Substitutions in an antibody against a Bartonella Imm7 family protein

The target is an Imm7 family immunity protein from an unclassified Bartonella, possibly one domain of it: MIEYQGWMTVSGHWLEECEEDFDYQAALKTIKAEFKNKFAHENVYHENNCFIKLDFFNGLLRITAIGCNNRKTNIFQNLFDFFTFTQSVAIGSYGIFSFYDDEPSGEYKYHIYKFIKGECIHDFDPLLSSFCSME

The starting antibody Fv, numbered sequentially along each chain, is: VH: QVQLQQSGAELMNPGASVKISCKSTGYNFKLHAYEWVKQRPGHGLEWMGEIYHILGIANHNEKFKGKAIFTADASSNTAYMELSSLTSEDSAVYYCARRNNLGSNALDYWGQGTLVTVSA VL: DVLMTQTPLSLPVSLGDQASISCRSSQTLVNEFGFNLLEWYLQKPGQSPKLLIYKASNRLSGVPDRVSGSGSGTDFTLKISRVEAEDLGVYYCFQSLEFPKTFGGGTKLEIK

Computed backbone of the complex, before any changes:
Amino acid sequence: MIEYQGWMTVSGHWLEECEEDFDYQAALKTIKAEFKNKFAHENVYHENNCFIKLDFFNGLLRITAIGCNNRKTNIFQNLFDFFTFTQSVAIGSYGIFSFYDDEPSGEYKYHIYKFIKGECIHDFDPLLSSFCSME
Amino acid sequence: QVQLQQSGAELMNPGASVKISCKSTGYNFKLHAYEWVKQRPGHGLEWMGEIYHILGIANHNEKFKGKAIFTADASSNTAYMELSSLTSEDSAVYYCARRNNLGSNALDYWGQGTLVTVSA
Amino acid sequence: DVLMTQTPLSLPVSLGDQASISCRSSQTLVNEFGFNLLEWYLQKPGQSPKLLIYKASNRLSGVPDRVSGSGSGTDFTLKISRVEAEDLGVYYCFQSLEFPKTFGGGTKLEIK
């Protein structure tokens, strides 16, 4: 069982000078096309214990995702790949994608991926991982 | 251009171990998964497993669990497969292939293959 | 495991013939989003396999229009409308829905 949640704000660049030169409309078109290619829907998928949505928040496109799936399905990986695709198209995009995986034995298994300044950085959540292993 | 370059042919004794490398050249090594395929002489293709390094996921065909280990080194853009306790059944060509997570989600680039020969 | 059955095992043709290769899976290959996770690969003698078709019917860029994939669920077909010398080799179907991922047994397209 994998439990996951995430959000990403789509931004052309973290530097204002580079953001001004970014073709945000072309990026929106590309990102929306990939959403349809991955989820077979225009801007929201809400089936199979999976929710992912594109909407505008404060003038910028935002990805919102939450779900819980069996490890044998590719739905979880498809959501993560959409976040990485989006950052690859709009390098200034930033957000968090986190998941809990109950199958590995022993240790706390709450993972956090931070998207910032063109990087995707993995860490273990020291707060939630400790909680999830108790009881 | 995405290219996958595998390490050269290996002649091995029974019981030994071998580590096959698969070096990618091109952008975005971290964003893709790498899959391993076995082909014995005169036989078809057999999926061995995969590694999706950025998510820390490796999936094995149960047949190869304990036989093959998949790892990756993102700093060198290289995926690895280690085969242990070699027998004559392990004599084959081994391919690595990229699963394009940002496009087709299929094996769009393949290495040239690595021949492993285990002496009888 | 998902069993992938290809027919025929060998398909002798003359250049310019139409060729049709069948692939059947032991269970549906439709994923949660409604896509068929079925791929076709061609392996020429002495070469690595090359991707032709993904999601049952999508041609990879650079694959000629005479190569097409169709089918859904458990029954899939690869067609070549006019066989050329570059089409010769062994064709494999491949399911990527369920672990372990599995290939069909292969179909050798060869000259009569």

All structures and effects on binding described here are computed, not measured.

Q: Is L to F at heavy position 55 predicted to be good or bad for binding?

A: Very bad. In CDR-H2, heavy L55 nestles against target F76, F80 and Y113. Phenylalanine is also hydrophobic, but the variant has no reliable pose, suggesting that its larger, rigid ring fits poorly. The starting design remains the template, the design on which variants are built.

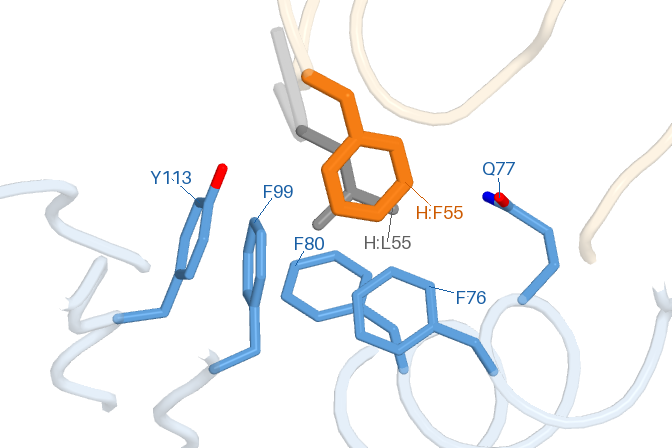
Heavy L55F near target F76, F80 and Y113, with the old side chain gray, the new one orange and target residues blue. Throughout, dashed lines are the polar contacts of just the one model drawn; the text goes by what most predictions agree on, which may be fewer bonds.

Q: Is predicted binding up, down or flat after L to V at light position 37 and S to R at light 96?

A: About flat. In CDR-L1, the shorter valine loses a glancing contact with target N74, while the long arginine in CDR-L3 gains one. Both positions seem peripheral, and the template stands.

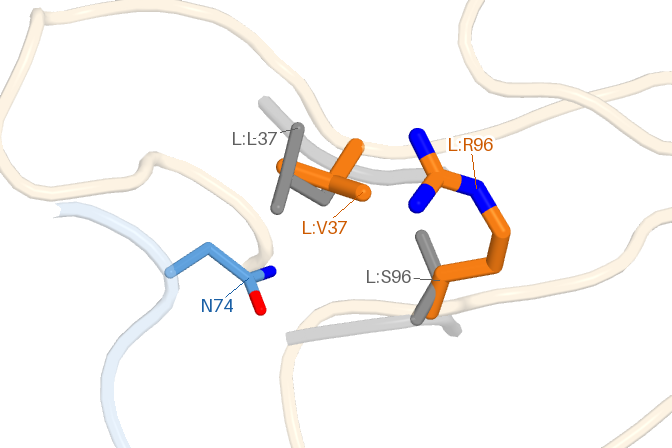
Light L37V and S96R beside target N74.

Q: Would a variant with L to R at heavy 55, N to L at heavy 101, L to E at light 37 and S to L at light 96 be expected to bind less well than the template?

A: Yes, much less well, and its placement is uncertain. Arginine brings charge to the aromatic patch around heavy 55. In CDR-H3, leucine replaces heavy N101, which lies against target D81 and bonds through its backbone to target K38. The light positions had little contact to lose, but blame cannot be assigned.

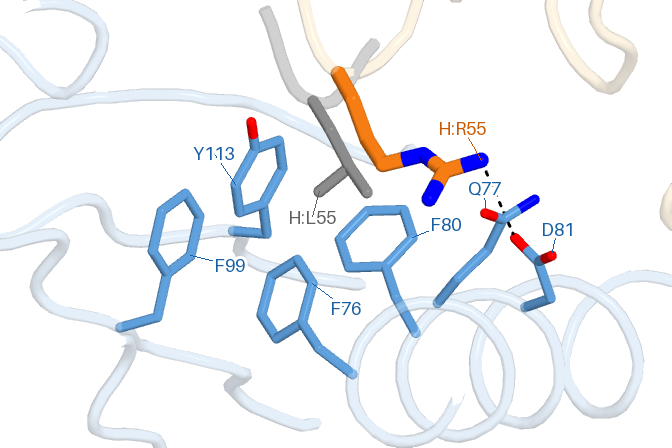
Heavy L55R near target F76, F80 and Y113.

Q: Does combining L to D at heavy 31, R to L at heavy 99, F to V at light 35 and F to M at light 99 reduce predicted affinity?

A: Yes, sharply, and no dependable pose emerges. In the template, heavy L31 (CDR-H1) rests on target T84, heavy R99 (CDR-H3) hydrogen-bonds to target Q77, light F35 (CDR-L1) covers target N37 and A40, and light F99 (CDR-L3) grazes target K72. Charging a packing residue, removing a hydrogen-bond donor and shrinking a ring could each contribute.

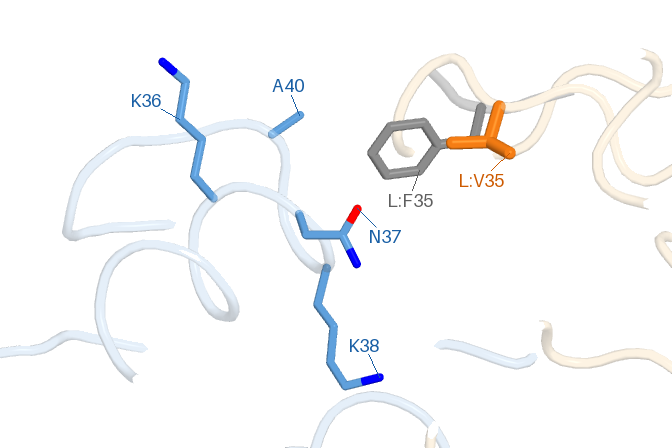
Light F35V near target N37 and A40.

Q: True or false: with I to S at heavy 57 and E to L at light 32, modelled binding falls below the template's.

A: True. In CDR-H2, the small serine loses isoleucine's faint contact with target F76 and Q77. In CDR-L1, light E32 touches target T73 and makes backbone hydrogen bonds with target Y45 and N48; leucine instead leans on target N48 and I75. That packing may not repay the lost bonds.

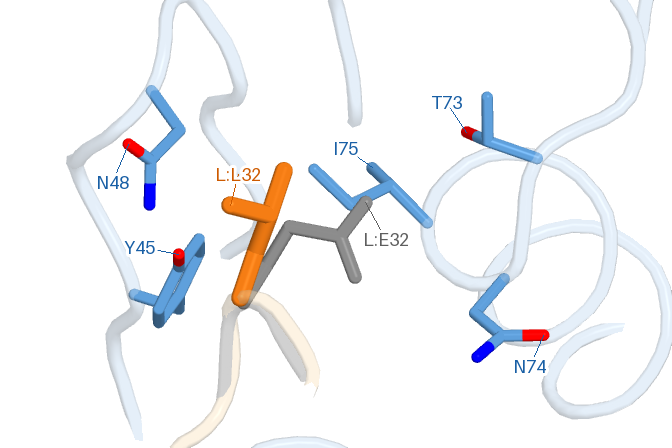
Light E32L among target Y45, N48, T73 and I75.

Q: Are G to F at heavy 56 and I to F at heavy 57 together good or bad for predicted binding?

A: Good. Both CDR-H2 positions previously only skimmed the target. Heavy F56 now lies against target strand residues H111, H122 and F124 and makes a backbone hydrogen bond with target K72, which heavy F57 also touches. Covering an unused aromatic surface is a plausible source of the gain. This variant becomes the template.

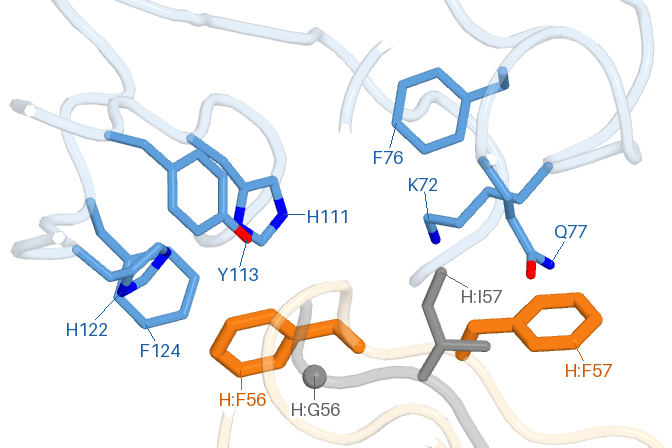
Heavy G56F and I57F with target K72, H111, H122 and F124.

Q: Does computed binding go up, go down or stay flat after L to R at heavy 55 and E to M at light 32?

A: Down. Heavy R55 makes a backbone hydrogen bond with target Y113 but gives up leucine's packing on target F76, F80 and Y113. Light M32 extends contact from target I75 to Y45, N48 and C50. The pose shifts, and heavy K30 and I54 lose their bonds to target C120 and Y113. Losing the hydrophobic fit may outweigh the new contacts.

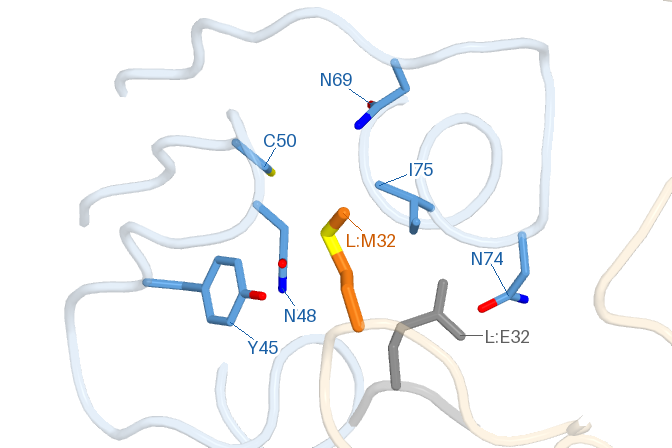
Light E32M among target Y45, N48, C50 and I75.

Q: Would L to Q at heavy 31, Y to N at heavy 52, F to G at heavy 56 and F to L at light 35 give weaker predicted binding than the template?

A: Yes, far weaker, with no trustworthy pose. Heavy Y52 in CDR-H2 lies on target Q77 and D81 and hydrogen-bonds to D81, a reach asparagine probably lacks. Glycine removes the ring at heavy 56, and the other substitutions alter packing partners of target T84, N37 and A40. The losses may be cumulative.

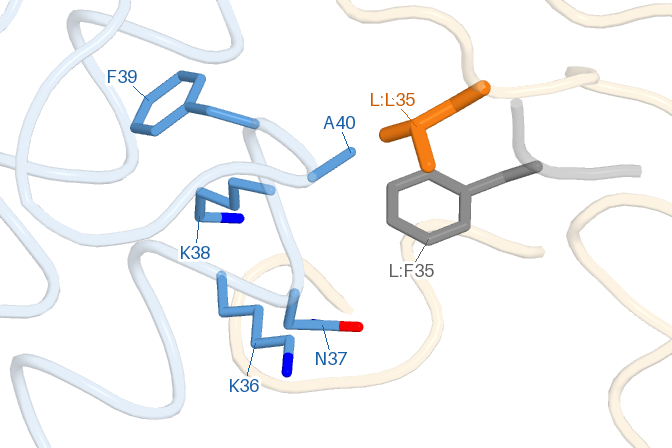
Light F35L near target N37 and A40.

Q: Does a variant with I to E at heavy 54, F to M at heavy 56, F to N at heavy 57 and E to H at light 32 have lower predicted affinity?

A: Yes, much lower, and it cannot be placed with confidence. Heavy I54 in CDR-H2 sits against target F80 and Y113, an unpromising spot for a charge. The loop also loses both phenylalanine rings, and histidine changes the side chain beside target I75. The individual effects are unknown.

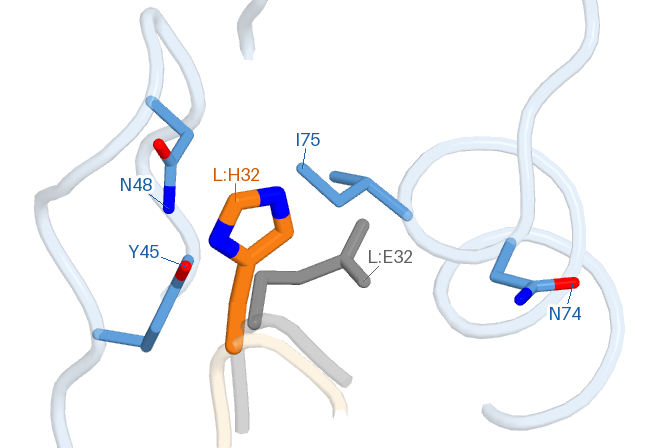
Light E32H near target Y45, N48 and I75, with the variant laid onto the template's pose.

Q: True or false: with L to F at heavy 102, the antibody is predicted to bind less well than the template.

A: False; it is expected to bind better. This CDR-H3 residue keeps its contact with target T84 and F85 and now reaches S88 along the same helix. Heavy G103 gains backbone hydrogen bonds with target E34 and N37, and heavy Y52 meets target F80. The broader ring seems to seat the loop better, and this variant becomes the template.

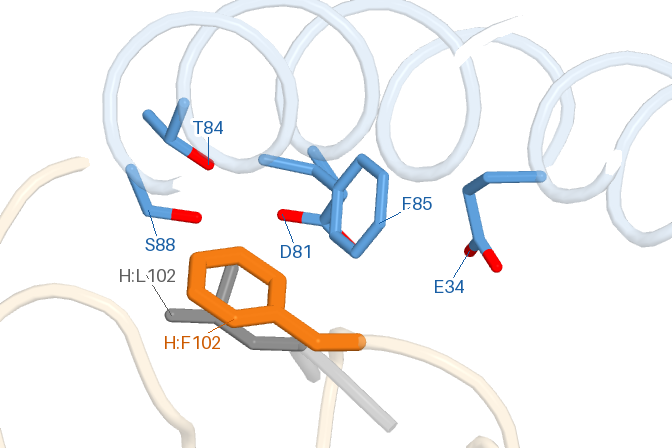
Heavy L102F beside target T84, F85 and S88.

Q: Good or bad for modelled binding: N to H at heavy 101 with F to S at light 33?

A: Bad. Heavy H101 keeps the backbone bond with target K38 and adds a hydrogen bond to target D81. In CDR-L1, light F33 packs against target F39, Y45 and I75; serine retains only F39, while bonding to the target K38 backbone. Heavy R99 also loses its bond to target Q77. The new polar contacts may not make up for the missing ring.

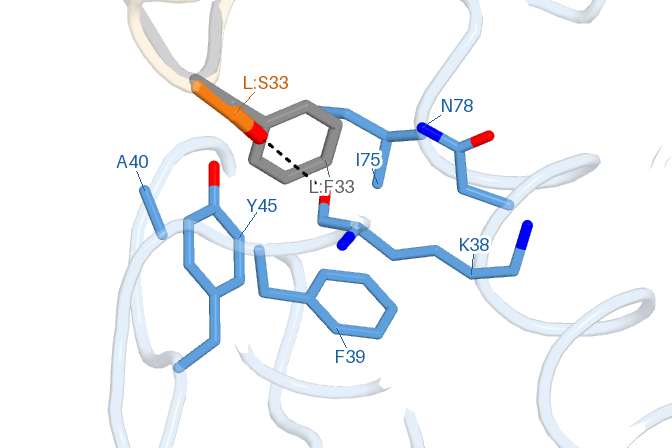
Light F33S among target K38, F39, Y45 and I75.

Q: Up, down or flat: predicted binding after A to T at heavy 33, I to L at heavy 54, F to I at heavy 57 and L to V at light 37?

A: Up. Heavy T33 in CDR-H1 newly brushes target Q77, which heavy L55 now packs against. Heavy L54 preserves isoleucine's contacts with target F80 and Y113. Heavy 57, whose ring had come to rest on target I2, R71, F76 and Q77, now just grazes R71 and Q77. Light 37 stays clear of the target. These contacts do not readily explain the gain. All the substitutions enter the template.

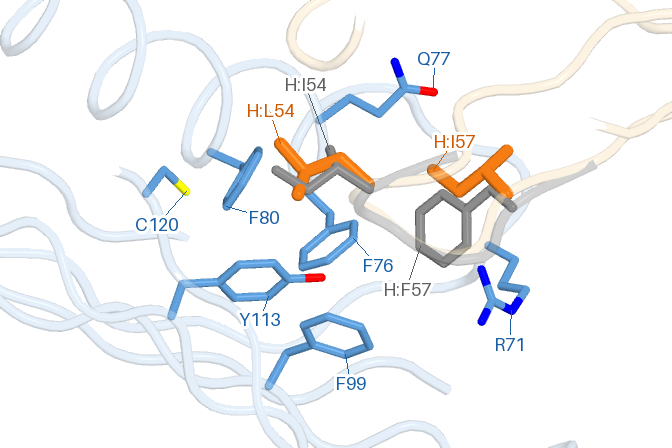
Heavy I54L and F57I with target R71, Q77, F80 and Y113.

Q: Would a variant with Y to F at heavy 52, L to V at heavy 55, G to D at heavy 103 and F to I at light 33 be predicted to bind less well?

A: Yes, far less well. Without its hydroxyl, heavy 52 loses the hydrogen bond to target D81. It and the shortened heavy 55 now touch only target F80. In CDR-H3, heavy D103 puts a negative charge near target E34, where glycine made a backbone bond. Light I33 keeps the ring's partners, so the heavy substitutions are the likelier causes.

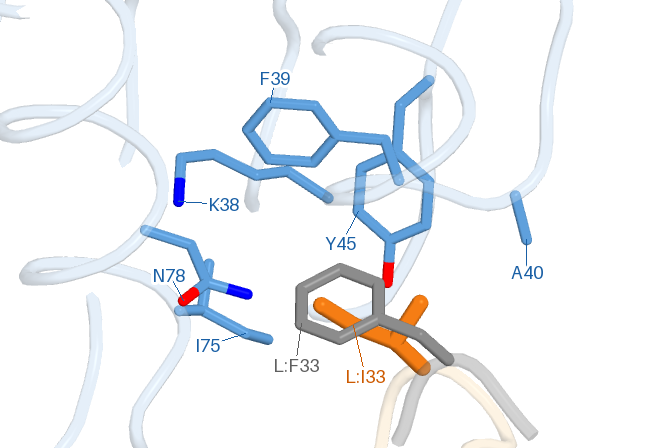
Light F33I among target F39, Y45 and I75.

Q: Do K to L at heavy 30, Y to R at heavy 52, F to L at light 33 and F to Y at light 35 reduce computed affinity?

A: Yes, greatly. In CDR-H1, leucine cannot make lysine's hydrogen bond to the target C120 backbone. Heavy R52 bonds to target Q77 and forms a salt bridge with D81, but loses contact with F80. Light L33 keeps its partners and adds target A40, which light Y35 leaves while bonding to the backbone of target K36 and N37. Heavy L55 and F56 lose target Y113 and F124, respectively, so weakened CDR-H2 packing may contribute.

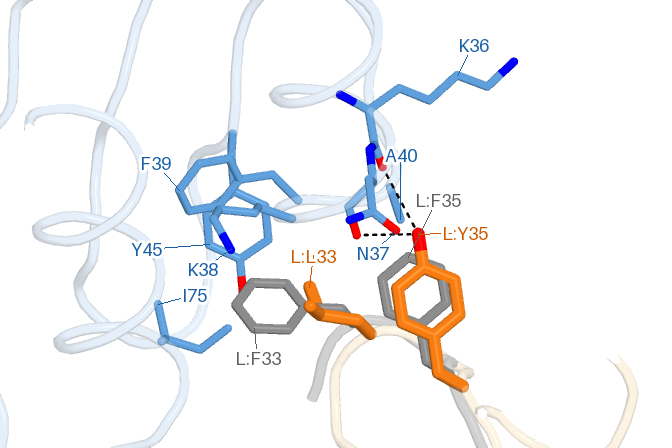
Light F33L and F35Y with target K36, N37, F39, A40, Y45 and I75.

Q: True or false: with Y to R at heavy 52, L to I at heavy 54, N to R at heavy 101 and F to L at heavy 102, predicted binding falls short of the template's.

A: True. Both arginines bond to target Q77 and form salt bridges with D81, yet the tyrosine's packing and the backbone bond from heavy 101 to target K38 disappear. Heavy I54 and L102 keep their partners, but heavy G103 loses its bonds to target E34 and N37. Those bonds arrived with heavy F102, suggesting that the ring supports them.

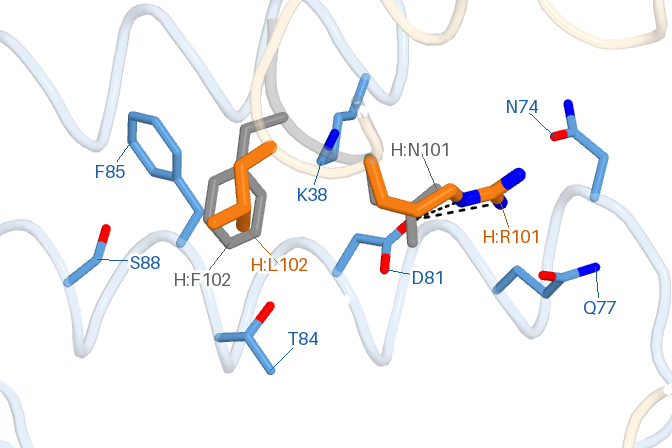
Heavy N101R and F102L with target K38, Q77, D81, T84 and F85.

The best design is the current template, with a confidently modelled interface and far better predicted binding than the start. It carries heavy T33, L54, F56 and F102 and light V37, with heavy 57 back to isoleucine: VH: QVQLQQSGAELMNPGASVKISCKSTGYNFKLHTYEWVKQRPGHGLEWMGEIYHLLFIANHNEKFKGKAIFTADASSNTAYMELSSLTSEDSAVYYCARRNNFGSNALDYWGQGTLVTVSA VL: DVLMTQTPLSLPVSLGDQASISCRSSQTLVNEFGFNVLEWYLQKPGQSPKLLIYKASNRLSGVPDRVSGSGSGTDFTLKISRVEAEDLGVYYCFQSLEFPKTFGGGTKLEIK

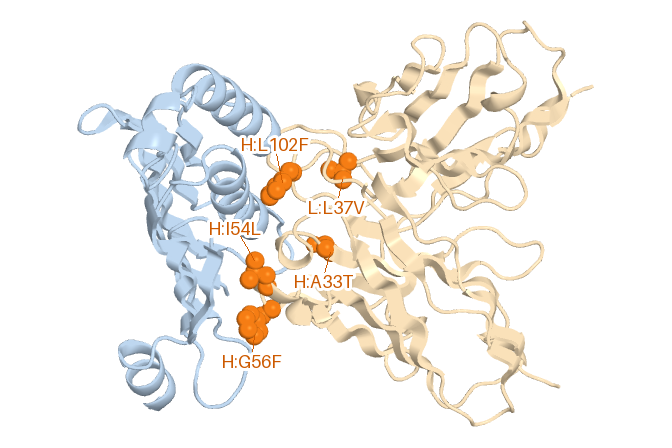
The final complex, with the target pale blue, the antibody pale orange and side chains that differ from the start as orange spheres.

For this target, the predictions favor hydrophobic coverage by CDR-H2: leucines at heavy 54 and 55 against target F80 and Y113, and phenylalanine at heavy 56 against target H111, H122 and F124. They also favor phenylalanine at heavy 102 over target T84 and F85. Light F33 covers target F39, Y45 and I75, and light F35 covers target N37 and A40.

The favored design keeps its polar links: heavy Y52 to target D81, heavy K30 to the target C120 backbone, light K55 to target N37, and the backbone of heavy N101 and G103 to target K38, E34 and N37.

The predictions disfavor a ring at heavy 55. With less certainty, since these substitutions come in groups, they disfavor charge at heavy 54 or 55, shortening heavy 55, an acid facing target E34, and trading aromatic packing for extra hydrogen bonds or salt bridges.